Nanobody edits against a Mycobacteriales N-acetyltransferase domain-containing protein

The surface this nanobody covers on the N-acetyltransferase domain-containing protein combines strands, short helical stretches and loops, with acidic side chains among nonpolar ones. Every structure and every effect on binding described here comes from computation, not experiment.

Target: MITILDGTDFRHRDFRELLRLAGDFDDDALDRVIATELPGMSVLGHRTDGTLTGAAAFEPDSGSLEYIAVASAAQGRGTGTALVRAVREQLPGRDVSARTDDDAVDFYRRLGFTVTAAPEDPRWPGRRRYHCVLPGTARL

Starting nanobody: QVQLVESGGALVQPGGSLRLSCAASGFTGSIYQARWYRQAPGKEREWVAGMWYRGGTTSYEDSVKGRFTISRDDARNTVYLQMNSLKPEDTAVYYCNVFVNGVYWGQGTQVTVSS

Modelled complex:
């Protein structure tokens, strides 16, 4: 079940651990993202029997999917796909984009994103990066 | 159909104040999040201020902290941006953005800060 998350949800340990997973954040970086980045984004959660099993944060202006994570116990159940579909539904006719690495790029390929090489991200030096785009006209 | 109507944009001198309004209608349910963006000529639109309705948390872009205040009137489904100590670099079209049963944008209101 997809739900909208807000500032009260961001205080809970389950959301904080998902966001930590999404960006490999330490505690200071996690607090900074919640305080300074998430206010400019919209955040969706996936819940199974009341348990938060995944989250996605996107910028409503650009269509950029900035963070996405699925709890380890919920992986392989379509939760990531459900989150990307829900983001797409919030942005009708608009491109959805993401930046990712070798570990996650195949997830975006399977969903029909066009994948191109991207510059190295200073937060993750030495890792290959990709820019992934699902055009607004594409069906998901 | 959801409609957002911004108002209150005007020409003001540096150091002046303005209050922008964004009236939201045409939806069922509650607003979860409201935001103000601005776009100066020749520049990309940038986030200025935001508010999460549940919990009442507000946040601001660094250049407006202490000068701008986002607020709301839930009975009228209206979001405000109080802008004080206005500077020429605040000149822009200001856009309201809300998250309700989807993400919606207003058409914008022009703010001009000039001598």
């Amino acid at each position: 079940m997809i739900t909208i998350l807000d500032g009260t949800d961001f205080r809970h340990r389950d959301f904080r651990e998902l966001l930590r997973l999404a960006g490999d954040f330490d505690d200071d970086a996690l607090d900074r993202v919640i305080a300074t980045e998430l206010p400019g984004m919209s955040v969706l959660g996936h819940r199974t029997d009341g348990t938060l099993t995944g989250a996605a944060a996107f910028e409503p202006d650009s269509g950029s999917l900035e963070y996405i994570a699925v709890a380890s116990a919920a992986q392989g159940r379509g939760t990531g796909t459900a989150l990307v579909r829900a983001v797409r539904e919030q942005l009708p006719g608009r491109d959805v984009s993401a930046r990712t690495d070798d570990d996650a790029v195949d997830f975006y390929r399977r969903l029909g994103f066009t994948v191109t090489a991207a510059p190295e991200d200073p937060r993750w030096p030495g890792r290959r990066r990709y820019h992934c785009v699902l055009p607004g006209t594409a069906r998901l | 159909q959801v409609q957002l109507v911004e108002s209150g944009g005007a020409l003001v001198q540096p150091g002046g104040s303005l209050r922008l309004s964004c009236a939201a209608s045409g939806f069922t349910g509650s607003i979860y999040q409201a935001r103000w963006y601005r776009q100066a000529p020749g520049k990309e639109r940038e986030w200025v201020a935001g508010m999460w309705y549940r919990g009442g948390t507000t946040s601001y872009e660094d250049s407006v902290k202490g000068r701008f205040t986002i607020s709301r009137d839930d009975a009228r489904n209206t979001v405000y941006l109080q802008m004080n100590s206005l500077k020429p670099e605040d000149t822009a079209v200001y856009y309201c953005n809300v998250f309700v049963n989807g993400v919606y944008w207003g058409q914008g209101t022009q703010v001009t800060v000039s001598s």

Residues are numbered sequentially along each chain, without an antibody scheme. All edits are in the binder, and each design is compared with the running best, initially the starting nanobody.

1. Q: What does T57V do in CDR2, where Thr57 only grazes target Arg11? A: Predicted binding is essentially unchanged. Valine makes no lasting target contact, so the lost hydroxyl probably contributed little. The edit is not kept.

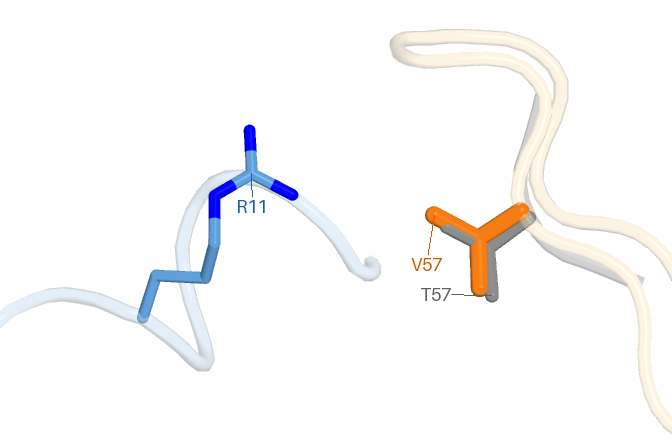
T57V near target Arg11, with the old side chain in gray, the new one in orange and target residues in blue. Only one of the repeated predictions is pictured each time, with dashes for its possible hydrogen bonds; some don't hold up in repeat predictions, and the text doesn't count them.

2. Q: CDR3 Gly102 brushes target Gln90, so what comes of G102R? A: The edit is predicted to leave binding about level and is set aside. Arginine also just brushes Gln90, suggesting that its length and charge find little use here.

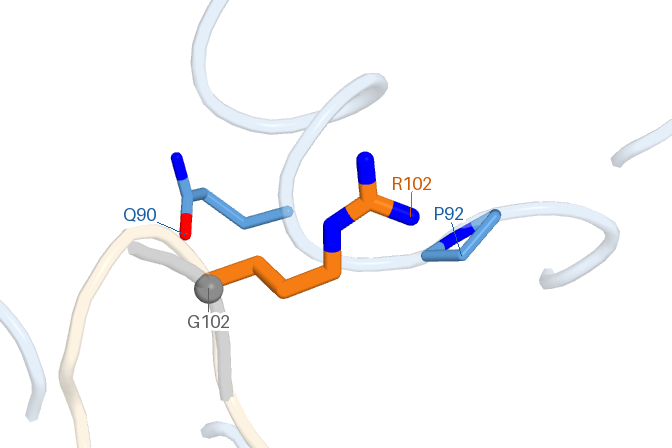
G102R with target Gln90 and Pro92.

3. Q: How does F99P/G102V fare in CDR3, where Phe99 rests against target Ile4, Ser42, Leu44 and Gln90, and Gly102 skims Gln90? A: The pair is predicted to diminish binding and is dropped. No reliable pose emerges. Proline removes a broad contact surface and both edits restrict the backbone, so either could be responsible.

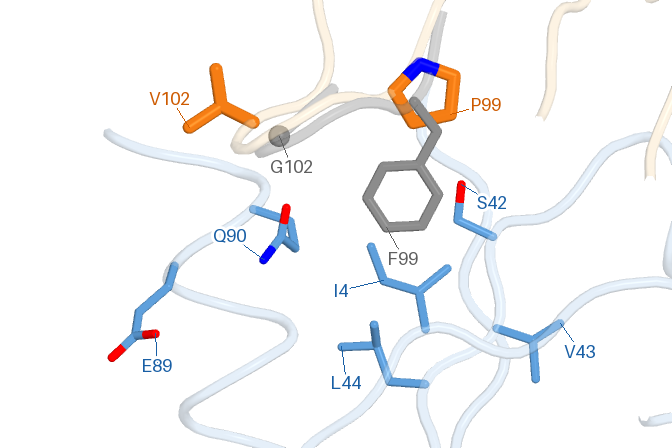
F99P/G102V laid onto the earlier pose, with target Ile4, Ser42, Leu44 and Gln90.

4. Q: What about V100I/G102Y, given that Val100 lightly touches target Ile4 and Gly102 lightly touches target Gln90? A: Together they are predicted to boost binding greatly, and this design becomes the running best. Ile100 stays marginal, while Tyr102 lies against target Glu89 and Gln90. Binder Asn101 and Val103 gain backbone hydrogen bonds to Gln90. The ring may settle CDR3 against this helix, though the effects of the two edits cannot be separated.

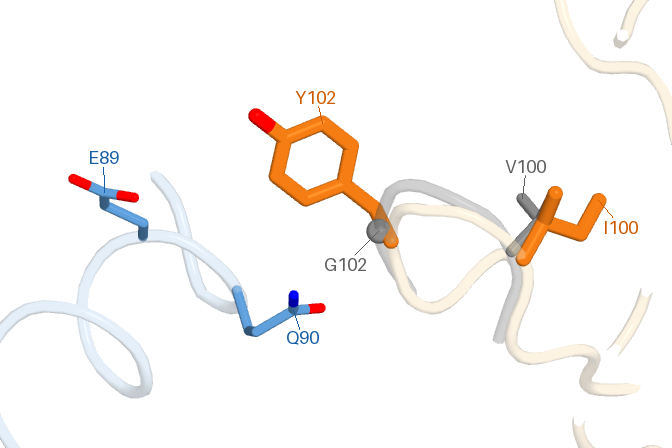
V100I/G102Y with target Glu89 and Gln90.

5. Q: What happens with N101D, at a CDR3 residue with a backbone hydrogen bond to target Gln90? A: Predicted binding holds steady, and Asn101 stays. Aspartate keeps the bond, which probably depends little on the side chain.

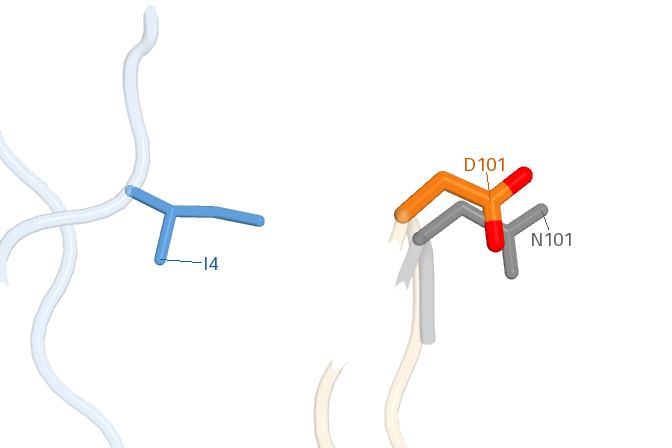
N101D with target Ile4.

6. Q: What is the effect of F99Q, replacing the ring that meets target Ile4, Ser42, Leu44 and Gln90? A: This edit is predicted to boost binding and joins the running best. Gln99 gives up Leu44, still touches Ile4, and hydrogen-bonds to Ser42 and Gln90. Its flexible amide side chain seems to have the reach and shape to satisfy both polar partners, which phenylalanine cannot do.

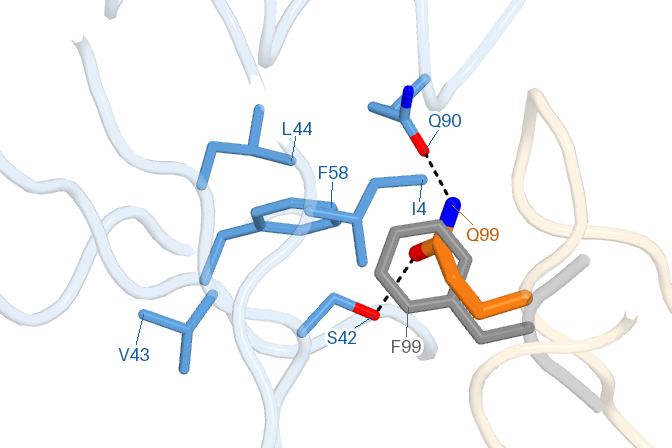
F99Q with target Ile4, Ser42, Leu44 and Gln90.

7. Q: CDR2 Arg54 forms salt bridges with target Asp6 and Asp9, and Gln99 bonds to target Ser42 and Gln90, so what follows from R54Y/Q99S? A: The combination is predicted to diminish binding sharply and is discarded. Its placement is uncertain. Tyrosine lacks the positive charge and serine may be too short to reach both partners, but the share of each is unknown.

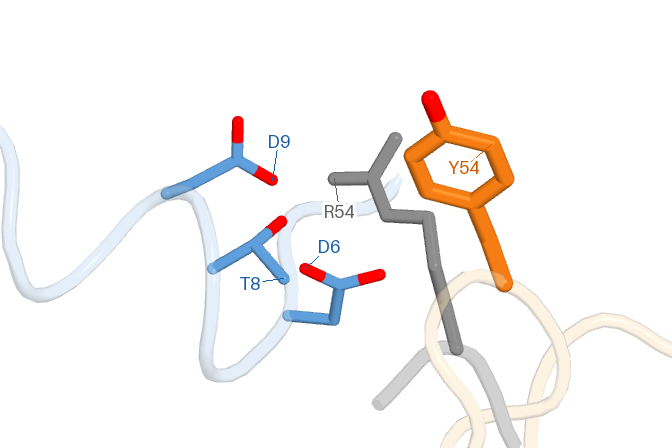
R54Y with target Asp6, Thr8 and Asp9.

8. Q: What does R35L do in CDR1, where Arg35 hydrogen-bonds to target Ser42 and the Met41 backbone and leans on Pro60? A: It is predicted to diminish binding severely, so Arg35 remains. The model finds no dependable pose. Leucine's side chain cannot donate hydrogen bonds, which likely leaves these polar groups without a partner.

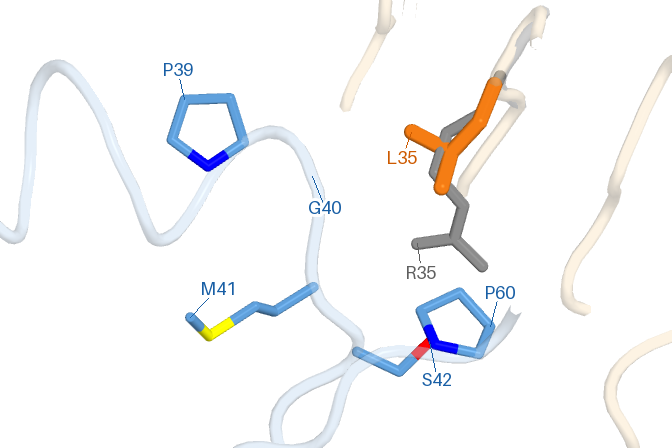
R35L laid onto the earlier pose, with target Met41, Ser42 and Pro60.

9. Q: How does W52S fare in CDR2, where Trp52 spreads over target Asp6, Gly7, Phe10, Leu38 and Pro39? A: Trp52 is retained, since the edit is predicted to diminish binding greatly. The complex cannot be modelled with confidence. Serine presumably leaves uncovered the largely nonpolar patch that suits a broad indole ring.

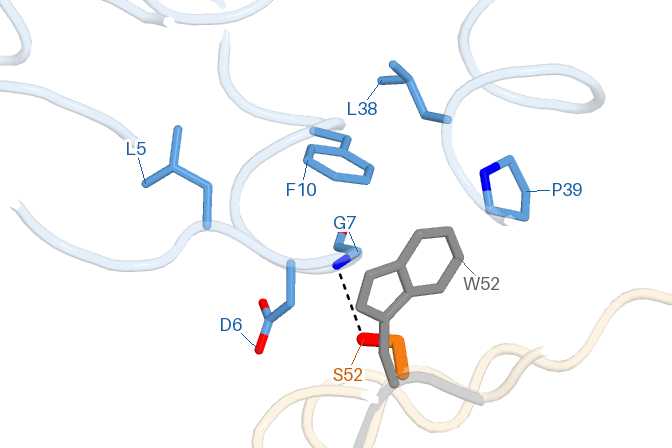
W52S with target Asp6, Gly7, Phe10, Leu38 and Pro39.

10. Q: With Gln99 now nearby, what does N101D do to the residue whose backbone bonds to target Gln90? A: Again there is no appreciable change in predicted binding, and the edit is left out. The bond persists, consistent with a role played mainly by the backbone.

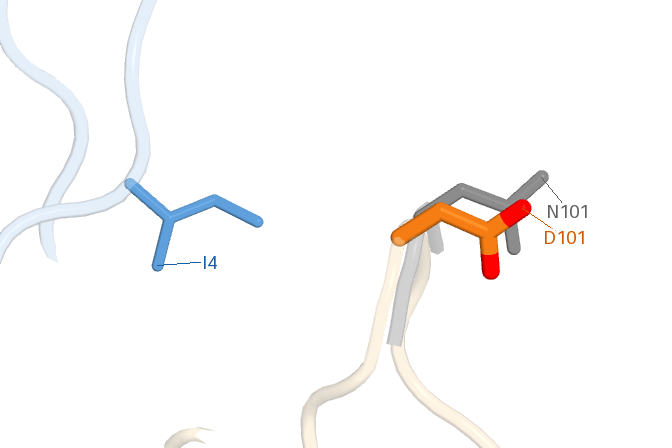
N101D with target Ile4.

11. Q: What comes of S59D, where CDR2 Ser59 sits against target Pro39? A: Aspartate is predicted to boost binding and is carried forward. It touches the same proline. Elsewhere, binder Tyr32 gains contact with target Asp6 and binder Arg54 gains a backbone hydrogen bond with target Gly7, while binder Tyr37 loses its bond to target Gly40. CDR2 may sit slightly differently, but the contacts do not clearly explain the gain.

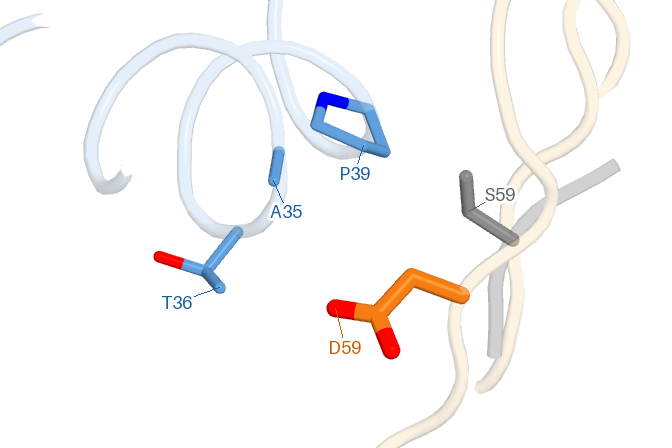
S59D with target Ala35, Thr36 and Pro39.

12. Q: What about Q99H, where Gln99 touches target Ile4 and bonds to Ser42 and Gln90? A: The swap is predicted to diminish binding substantially and is not adopted. Histidine keeps all those contacts, but the backbone bonds from binder Asn101 to target Gln90 and binder Arg54 to target Gly7 disappear. The rigid ring may reach its partners only by shifting the surrounding interface.

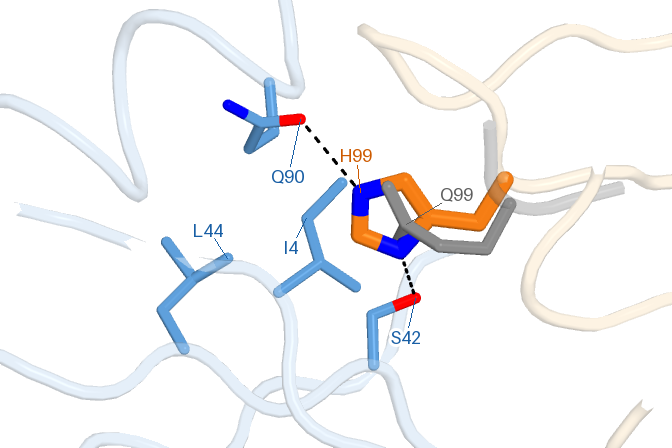
Q99H with target Ile4, Ser42, Leu44 and Gln90.

13. Q: Trp52 covers target Asp6, Phe10, Leu38, Pro39 and Val43, and Tyr102 covers target Glu89 and Gln90, so what does W52R/Y102Q do? A: The two edits are predicted to diminish binding heavily, and neither is kept. Arg52 hydrogen-bonds to the Leu38 and Met41 backbones but loses packing on Leu38, Pro39 and Val43. Gln102 trades Glu89 for target Pro92. The new bonds apparently fail to make up for aromatic packing, though either edit could dominate.

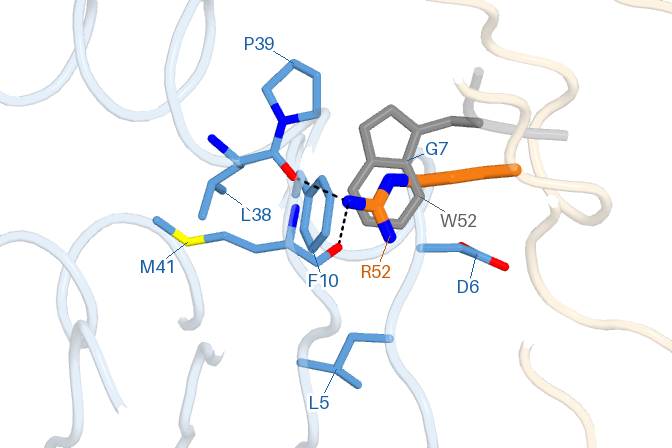
W52R with target Asp6, Phe10, Leu38, Pro39 and Met41.

14. Q: What happens with Y32M in CDR1, where Tyr32 lies on target Ile4 and Asp6? A: Methionine is predicted to diminish binding by a wide margin, so tyrosine stays. Met32 reaches only Ile4, and binder Arg54 loses its backbone bond with target Gly7. A flat ring probably spans the two residues better than a flexible chain.

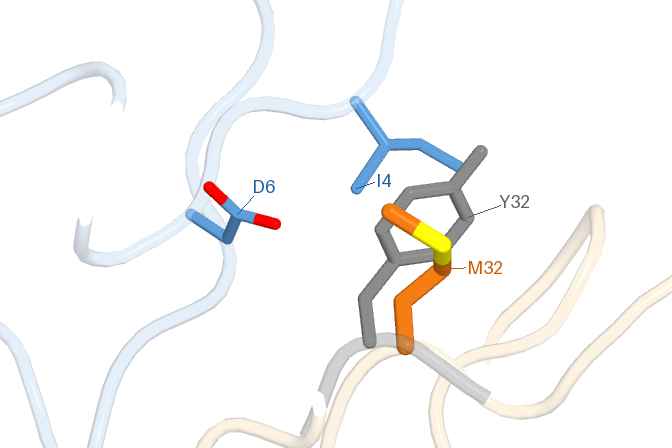
Y32M with target Ile4 and Asp6.

15. Q: What is the effect of G56L, where CDR2 Gly56 just grazes target Gly7? A: It is predicted to diminish binding steeply and is dropped. No trustworthy pose results. Leucine may crowd the target, or the loop may need a backbone shape that glycine adopts more easily.

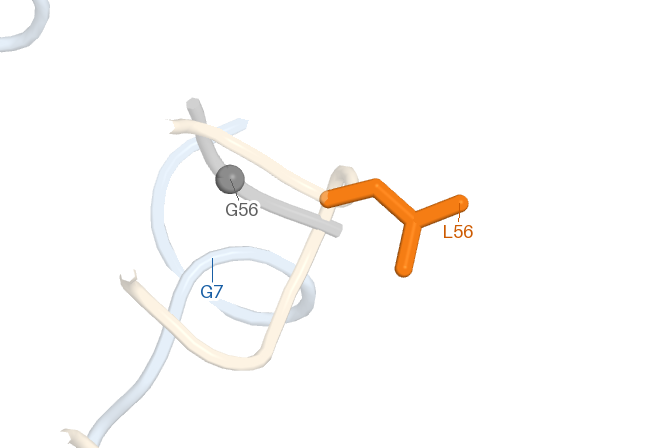
G56L laid onto the earlier pose, with target Gly7.

16. Q: How does Q99T/Y102L fare, given Gln99's bonds to target Ser42 and Gln90 and Tyr102's packing on target Glu89 and Gln90? A: The running best stands, as this pair is predicted to diminish binding greatly. Thr99 touches target Ile4 but makes neither bond, and Leu102 only skims the helix. Both side chains seem too short, although neither is tested alone.

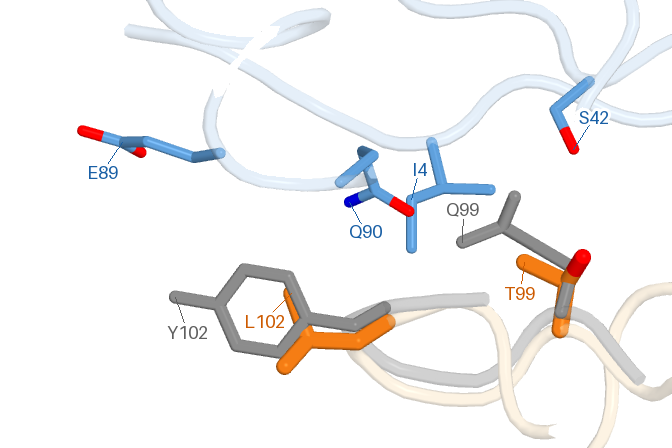
Q99T/Y102L with target Ile4, Ser42, Glu89 and Gln90.

17. Q: What does R54S do, where Arg54 has a salt bridge with target Asp6 and a backbone bond with target Gly7? A: This edit is predicted to diminish binding sharply and is not kept. Serine still touches Asp6 and hydrogen-bonds to target Thr8, but both earlier bonds are gone. This acidic spot appears to favor a long, positively charged side chain.

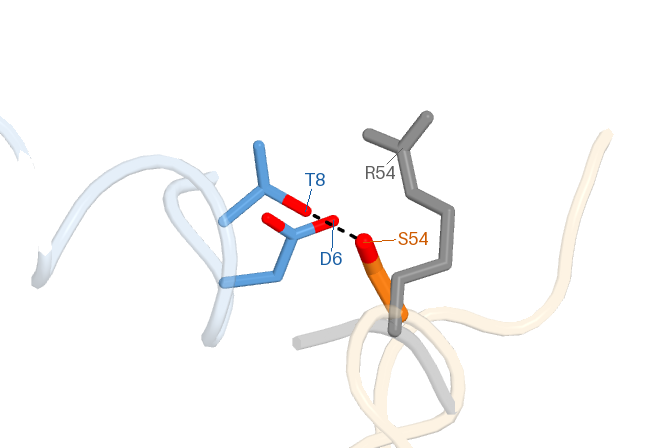
R54S with target Asp6 and Thr8.

The overall best is design 11, carrying S59D/F99Q/V100I/G102Y. Its interface is modelled with confidence, and it is predicted to bind far better than the starting nanobody.

Final nanobody: QVQLVESGGALVQPGGSLRLSCAASGFTGSIYQARWYRQAPGKEREWVAGMWYRGGTTDYEDSVKGRFTISRDDARNTVYLQMNSLKPEDTAVYYCNVQINYVYWGQGTQVTVSS

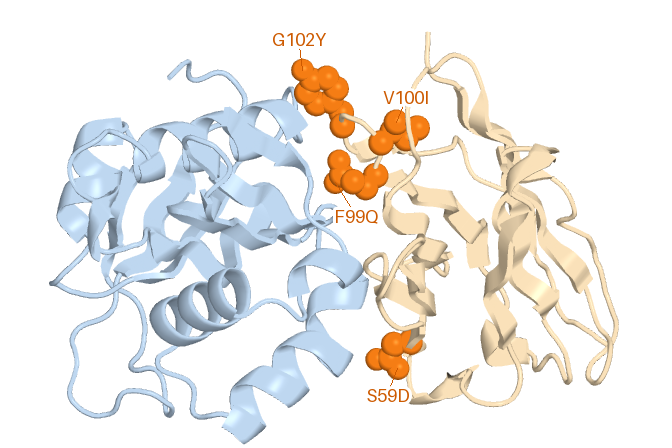
The final complex, with the target in pale blue, the binder in pale orange and the side chains that differ from the start as orange spheres.

What does this target want from a binder? The predictions favor broad aromatic side chains: Trp52 over target Phe10, Leu38 and Pro39, and Tyr32 over target Ile4 and Asp6. They also favor Tyr102 against target Glu89 and Gln90, although its gain comes only in company with Ile100. Polar sites call for reach and a suitable shape, with Arg54 pairing with target Asp6, Arg35 bonding to target Ser42, and Gln99 linking Ser42 and Gln90. Aspartate is preferred to serine at binder position 59, for unclear reasons, while positions 57 and 101 tolerate the similar-sized residues tried.

The predictions argue against giving up those rings or arginines, putting a bulky residue in place of Gly56, or assuming that any hydrogen-bonding side chain can stand in for Gln99.